# Mutating a nanobody against pyridoxamine 5'-phosphate oxidase

The target was pyridoxamine 5'-phosphate oxidase from Actinomycetes: MSIVVDLDQLATTLGEYPYGYLLTTSGGAVKAVTVTAEVVEGRVRIPVGSNGSARNLADNPAATLLFPPPEPRGYSLIVDGTARTTDDGFVLEPATAVLHRPADHADPGTPHTHDAGCGHDCRPV

The starting nanobody, numbered sequentially along its chain, was: QLQLVESGGGLVQAGGSMRLSCAASRNIDNLLMGWHRQAPGKQRELVAKIFNTKAYRADSVKGRFTISRDNTKNTVYLQMNSLKVEDTAVYYCAAGEPVEEDSYWGQGTQVTVSS

The two are predicted to dock like this:
């Protein structure tokens, strides 16, 4: 189940997530590093250093932030965009943001069906 | 090994305030620190957690509870305001790396809110 997050709501939504992962790629390989993040003037500031992530971003500026659910059965937050190295870490320019929860994490007592906001992750029983 | 010791619990009147402390046996930089509670006959539930300066609080305590940390003292705090009888529980401190949250637990401290 996926819910689109309007980018003007990203600051409020991201504020509920204590930590996440910055995902960067080079040559078909993915690097993930644990980060904190905050929205500043419509951009995502990532005050965490990583030489491997910086090398990947020099090759490919596409990046994803993945924030796991803060509570069990909650939503992950996924922010895709482009990122670059800064003096104190990274900054990501967001292009899309979604909240995602596997359909089988819904209320166990309720048969799950496709909802209007559900993306490709929904599975009928 | 990481040991966690809670303190500051006790009896308090509804509407009152209380601060819990959790002292860690060593450095807590880069650890996810949290408070959970378990009321009699109920499942243990997350109350709040903090990584660096970013905090999450369960909906049931938003606006009333605040989690904070002092890394120079290896201590995490839970400030509880506007206490309600339903806040009565044993409160546990937990710690872990973000990938394996809640790997270490304290023994708990009782909070009893009387009407």
């Amino acid at each position: 189940m996926s819910i689109v997050v309007d980018l003007d709501q990203l600051a409020t939504t991201l504020g509920e997530y204590p930590y996440g992962y910055l995902l960067t790629t080079s040559g078909g390989a993915v690097k993930a590093v644990t980060v904190t993040a905050e929205v500043v003037e419509g951009r995502v500031r990532i005050p965490v250093g990583s030489n491997g992530s910086a090398r990947n971003l020099a090759d490919n500026p596409a990046a994803t932030l993945l924030f796991p659910p803060p509570e069990p059965r909650g939503y992950s937050l996924i922010v895709d965009g482009t990122a670059r190295t800064t003096d104190d870490g990274f900054v990501l320019e967001p292009a899309t943001a979604v909240l995602h929860r596997p359909a089988d994490h819904a209320d166990p007592g309720t048969p799950h069906t496709h909802d209007a906001g559900c993306g490709h992750d929904c599975r009928p029983v | 090994q990481l040991q966690l010791v809670e303190s500051g619990g006790g009896l308090v009147q509804a509407g009152g305030s209380m601060r819990l402390s959790c002292a860690a046996s060593r450095n807590i930089d880069n650890l996810l620190m949290g408070w959970h509670r378990q009321a009699p006959g109920k499942q243990r539930e997350l109350v709040a957690k903090i990584f660096n300066t970013k905090a999450y609080r369960a909906d049931s305590v938003k606006g009333r509870f605040t989690i904070s940390r002092d890394n120079t003292k290896n201590t995490v705090y839970l400030q509880m305001n506007s206490l309600k009888v339903e806040d009565t529980a044993v409160y546990y401190c937990a710690a872990g790396e973000p990938v394996e949250e809640d790997s270490y637990w304290g023994q708990g401290t009782q909070v009893t809110v009387s009407s």

All structures and binding outcomes described here were computed predictions, and none was measured.

1. The first mutant carried N52→P + Y56→F in the nanobody's CDR2, and predicted affinity increased. N52 had packed against target T36, which the proline only grazed. F56 kept the tyrosine's contacts with target P18, P70 and E71 but, lacking the hydroxyl, gave up the hydrogen bond to E71. Nearby, binder K54 gained packing against target G15 and hydrogen bonds to the backbone of L14 and Y17. A stiffer loop may have seated the lysine better, although neither mutation can be credited alone. Both were carried forward.

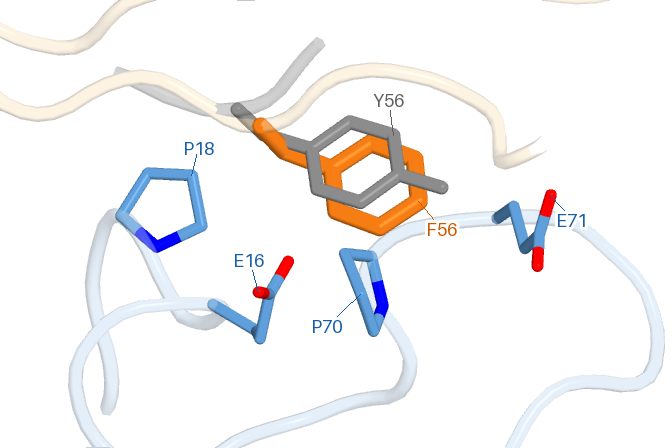
Y56→F is shown with the old side chain in gray, the new one in orange, and target E16, P18, P70 and E71 in blue. Here and below, any dashes link polar atoms that lie close in one sampled model; some don't hold up in repeat predictions, and the text doesn't count them.

2. F56→I + E101→D was expected to hurt badly relative to the best design so far, and was not kept. The F56 ring had lain against target P18, P70 and E71, while E101, in CDR3, had packed and hydrogen-bonded with target Y19. The mutant could not be placed reliably on the target, so its contacts were unknown. Either the missing ring or the shorter acid could have been responsible.

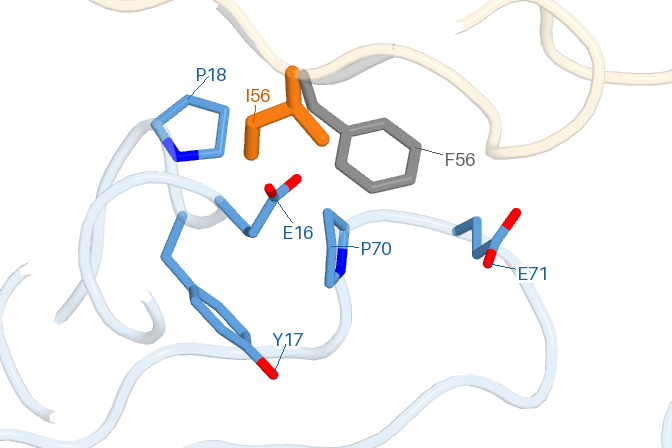
F56→I is overlaid on the earlier pose, beside target P18, P70 and E71.

3. With F56→I alone, predicted affinity decreased sharply. No credible complex emerged even with binder E101 intact, so this mutation was sufficient to do the damage. Aromatic rings pack well against prolines, and a β-branched isoleucine probably could not cover target P18 and P70 as the flat phenyl ring had.

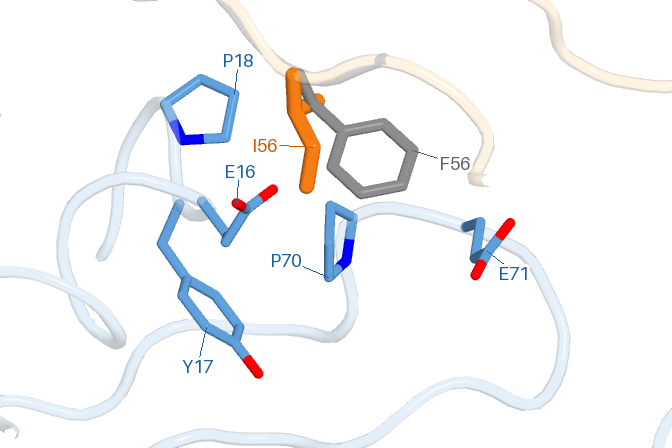
F56→I is modelled in the earlier pose among target E16, Y17, P18, P70 and E71.

4. F56→Y + V99→M brought a large decrease in predicted affinity and left the binding mode uncertain. Tyrosine restored the starting residue next to target P18, P70 and E71, while methionine lengthened a CDR3 side chain that had only brushed target Y21. The starting design had accommodated Y56, which casts some suspicion on methionine, but that was before P52 entered the binder's loop.

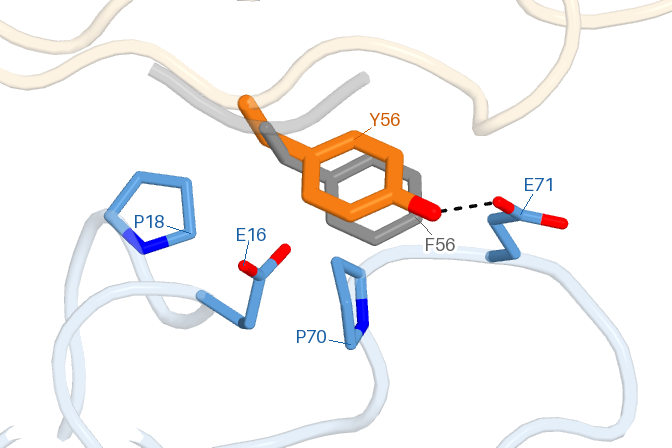
F56→Y is shown with target E16, P18, P70 and E71.

5. The K54→V mutant was expected to hurt binding severely. Lysine had hydrogen-bonded to the target backbone at L14, Y17 and A37 and rested against G15, Y17 and P18. Valine gave no dependable pose, plausibly because its short, nonpolar side chain could not bring a donor to those backbone carbonyls.

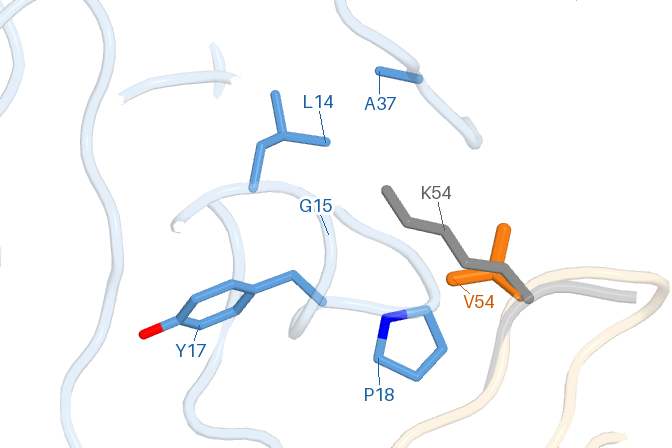
K54→V is superimposed on the earlier pose, with target L14, G15, Y17, P18 and A37.

6. After V99→G, predicted affinity decreased steeply. Valine had made only glancing contact with target Y21, so the contacts did not explain why the model no longer settled on a complex. Glycine may have made CDR3 more flexible, loosening the neighbouring binder residues P98 and E101.

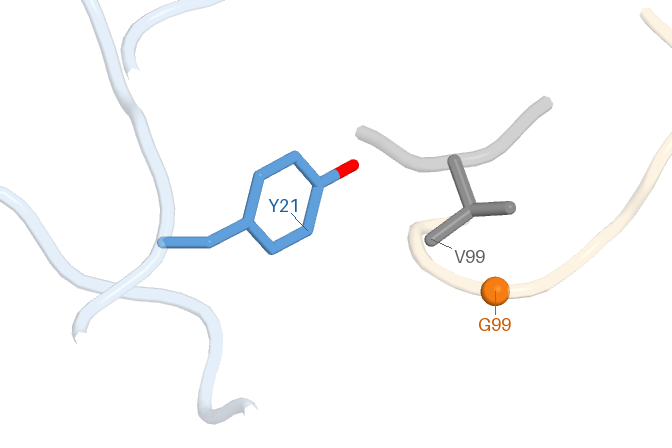
V99→G is drawn in the earlier pose near target Y21.

7. Combining A55→T + E101→T was expected to hurt greatly. Binder A55 had lightly touched target G15 and P18, where threonine added a branch, and E101 had reached target Y19, where threonine offered a shorter, uncharged group. With no trustworthy structure, crowding at one site could not be distinguished from lost contact at the other.

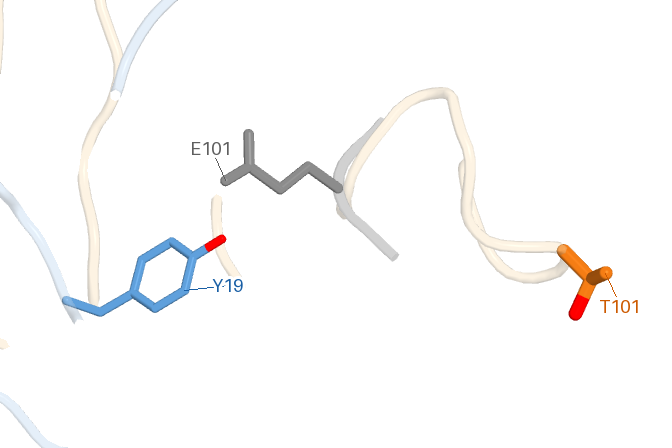
E101→T is placed in the earlier pose beside target Y19.

8. E101→T by itself strongly decreased predicted affinity, again without a well-defined complex. This could account for the previous result and left the effect of A55→T unknown. Threonine can form hydrogen bonds, but it presumably lacked the reach or charge that had let glutamate bond to target Y19 while packing against it.

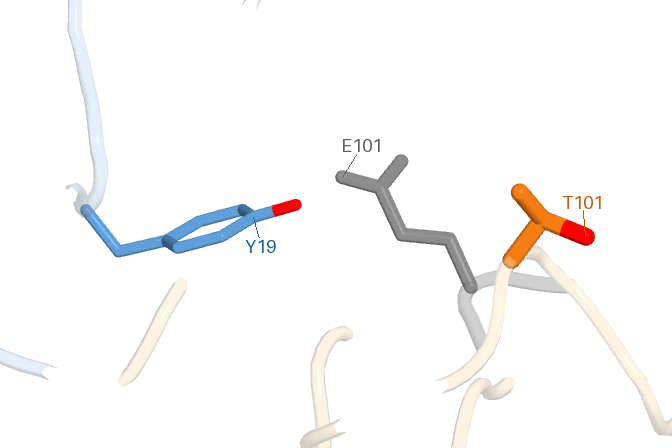
E101→T and target Y19 are shown in the earlier design's pose.

9. P98→F, in CDR3, was expected to hurt considerably. Proline had sat against target Y19 and T34, and its backbone had hydrogen-bonded to Y19. The mutant found no convincing position on the target. Phenylalanine both adds bulk and releases proline's restraint on the backbone, and either could have disturbed that fit.

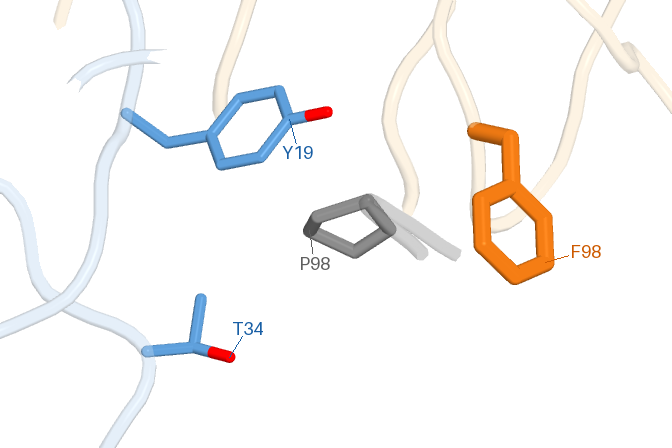
P98→F is overlaid on the earlier pose, next to target Y19 and T34.

10. For L32→A + P52→T, predicted affinity decreased markedly, and the interface was unresolved. Alanine trimmed away most of a CDR1 side chain that had packed against target Y19. Binder P52 had hardly met target T36, so any cost there may have come through loop shape. The two effects were not separated.

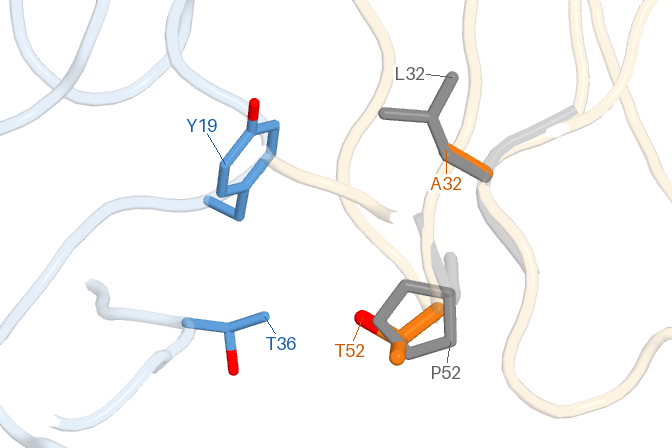
L32→A + P52→T is modelled in the earlier pose with target Y19 and T36.

11. K54→W produced a steep decrease in predicted affinity, with no reliable bound arrangement. Tryptophan has a hydrogen-bond donor, but it is fixed in a large, rigid ring. That ring probably could not approach the backbone of target L14, Y17 and A37 as the slender lysine had.

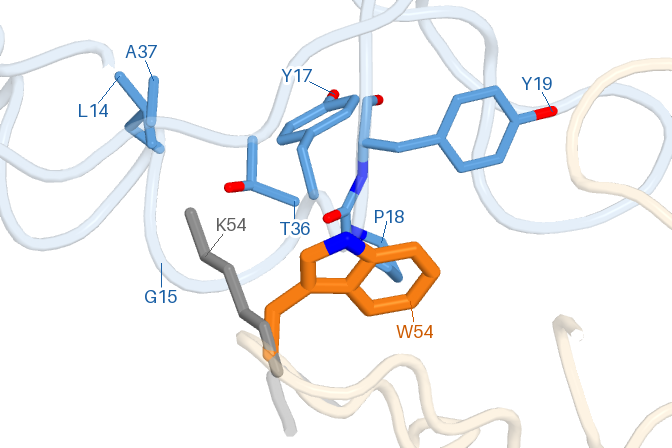
K54→W is set into the earlier pose among target L14, G15, Y17, P18 and A37.

12. The adjacent mutations A55→I + F56→I were expected to hurt badly, and their contacts could not be assigned. Losing the ring beside target P18, P70 and E71 had already been damaging alone. The result therefore said little about whether binder position 55 could hold a larger residue near target G15.

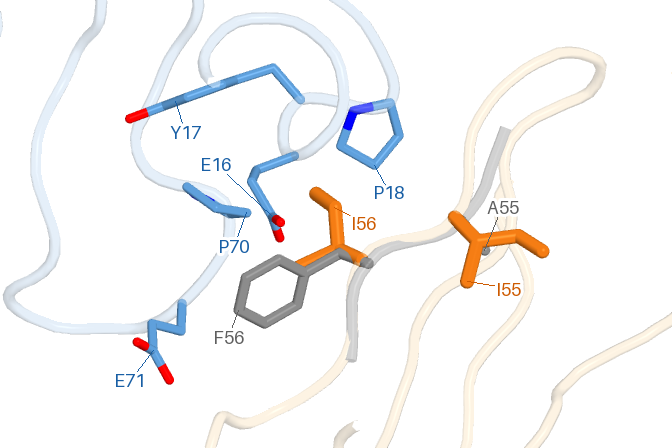
A55→I + F56→I is drawn in the earlier pose with target E16, Y17, P18, P70 and E71.

13. With F56→Y + E101→S, predicted affinity decreased greatly and no clear pose remained. Serine, like threonine, was probably too short to replace glutamate against target Y19. That would be explanation enough, although the hydroxyl restored near target E71 may also have contributed.

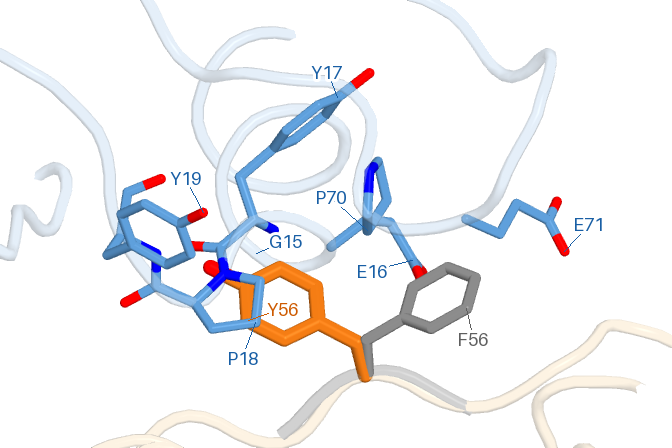
F56→Y is superimposed on the earlier pose, near target P18, Y19, P70 and E71.

14. F51→V + V99→Y was expected to hurt severely. The first mutation removed a CDR2 ring that had packed against target Y19 and T36, and the second put a large ring where valine had skimmed target Y21. The complex was too uncertain to show whether lost packing, added bulk or both mattered.

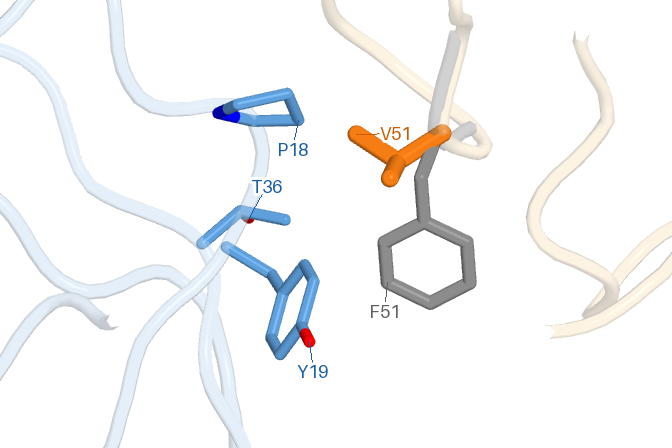
F51→V is placed in the earlier pose beside target P18, Y19 and T36.

15. With K54→N, predicted affinity increased greatly, and this mutant became the best design so far. Asparagine kept the hydrogen bonds to the backbone of target Y17 and A37 and the packing against G15 and Y17, but lost lysine's contacts with L14 and P18. Binder A55 gained a backbone-to-backbone hydrogen bond with target G15. Binder F51 exchanged target Y19 for P18, while binder F56 and P98 lost contact with target P18 and T34, respectively. The shorter amide may have let CDR2 settle closer, with main-chain pairing outweighing the lost contacts.

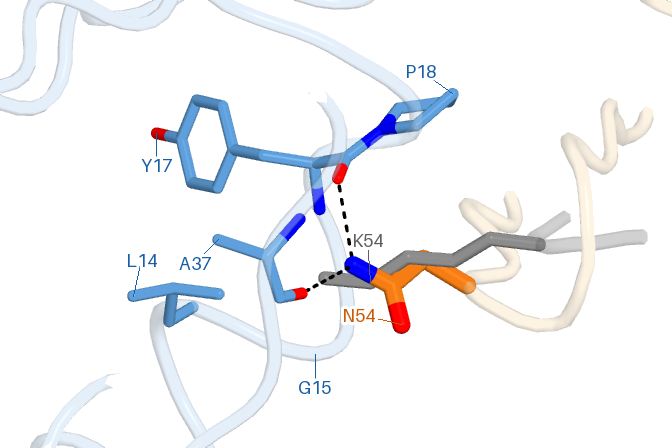
K54→N is shown with target L14, G15, Y17, P18 and A37.

16. Made on the N54 design, P52→L + F56→Y was expected to hurt greatly. Binder P52 had by now packed against target T36, and F56 against target P70 and E71, but the mutant had no dependable placement. Leucine may have relaxed a useful CDR2 conformation. Tyrosine again came with another mutation, so its own cost stayed unknown.

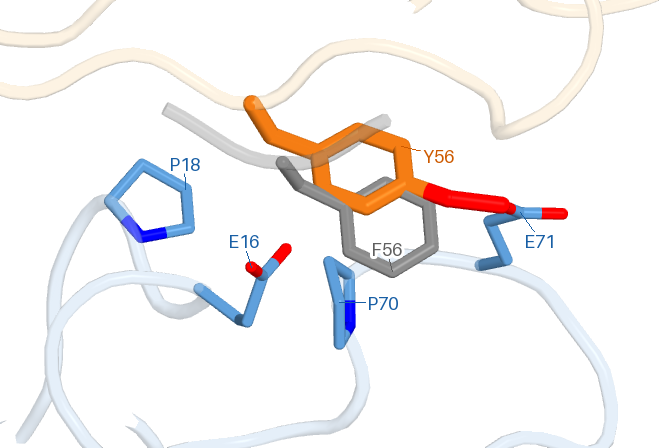
F56→Y appears beside target E16, P18, P70 and E71.

17. P52→H + P98→Y sharply decreased predicted affinity and left the complex undefined. The prolines had rested against target T36 and Y19, respectively. Replacing both with larger aromatic residues probably altered loop shape as well as packing. The result echoed P98→F, without isolating either position.

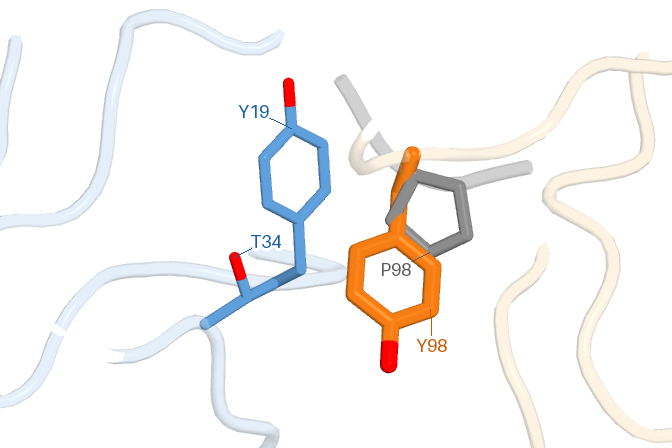
P98→Y is overlaid on the earlier pose, with target Y19 and T34.

18. N54→T was expected to hurt badly and yielded no credible interface. Threonine is small and polar, but its hydroxyl sits on a branched β-carbon and probably could not reach the backbone of target Y17 and A37 as the amide had. Together with valine and tryptophan, it suggested that this site needed a well-placed donor on a slim side chain, which lysine and asparagine both supplied.

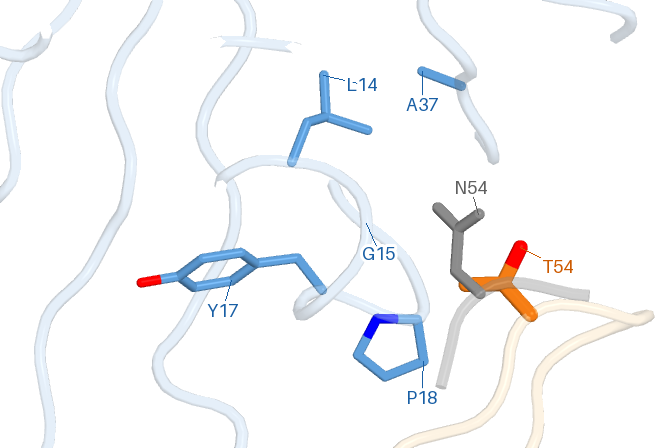
N54→T is shown among target L14, G15, Y17, P18 and A37.

19. L32→Y led to a large decrease in predicted affinity. Leucine had packed against target Y19, a residue also contacted by binder P98 and E101. Tyrosine may have been too large for that shared space, although no reliable structure was available to confirm a clash.

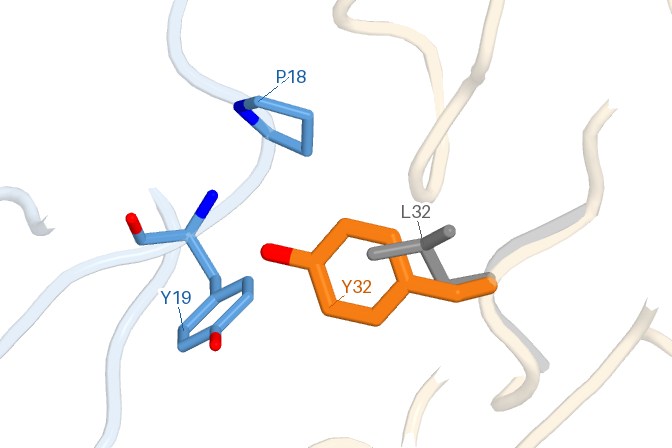
L32→Y is modelled in the earlier pose near target P18 and Y19.

The best design overall was mutant 15, carrying N52→P + K54→N + Y56→F. Its predicted affinity was far higher than that of the starting nanobody, and its interface was modelled with confidence.

Its sequence was: QLQLVESGGGLVQAGGSMRLSCAASRNIDNLLMGWHRQAPGKQRELVAKIFPTNAFRADSVKGRFTISRDNTKNTVYLQMNSLKVEDTAVYYCAAGEPVEEDSYWGQGTQVTVSS

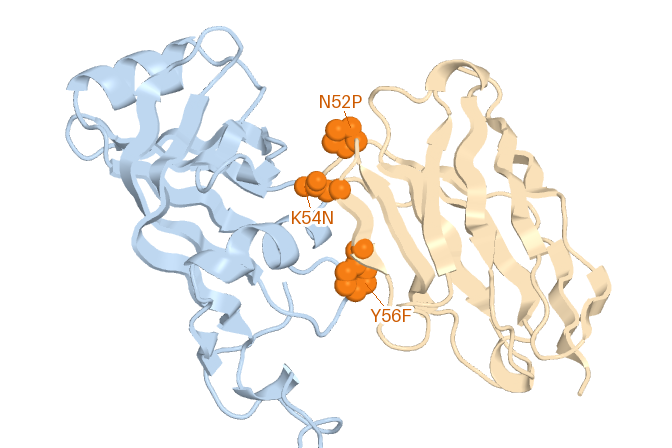
The final complex is shown with the target in pale blue, the binder in pale orange and the side chains that differ from the start as orange spheres.

The predictions favor a binder whose CDR2 hydrogen-bonds to the target's backbone. Asparagine was the best residue tried at binder position 54, bonding to target Y17 and A37 while the main chain of binder A55 paired with target G15. Around that anchor, they favor an aromatic F56 against target P70 and E71, and keeping F51 and P52 against target T36, although those two were never varied alone. Target Y19 is best met by a medium-sized hydrophobic L32, a compact P98 and a long, acidic E101, with binder V99 retained beside target Y21. Binder K49 against target P18 and P70, framework L46 against target E71, and the salt bridge from framework K62 to target E16 complete the modelled interface but were not tested. The predictions argue against β-branched or bulky residues at binder position 54, isoleucine at 56, large rings at 32 or 98, glycine at 99 and a shortened side chain at 101.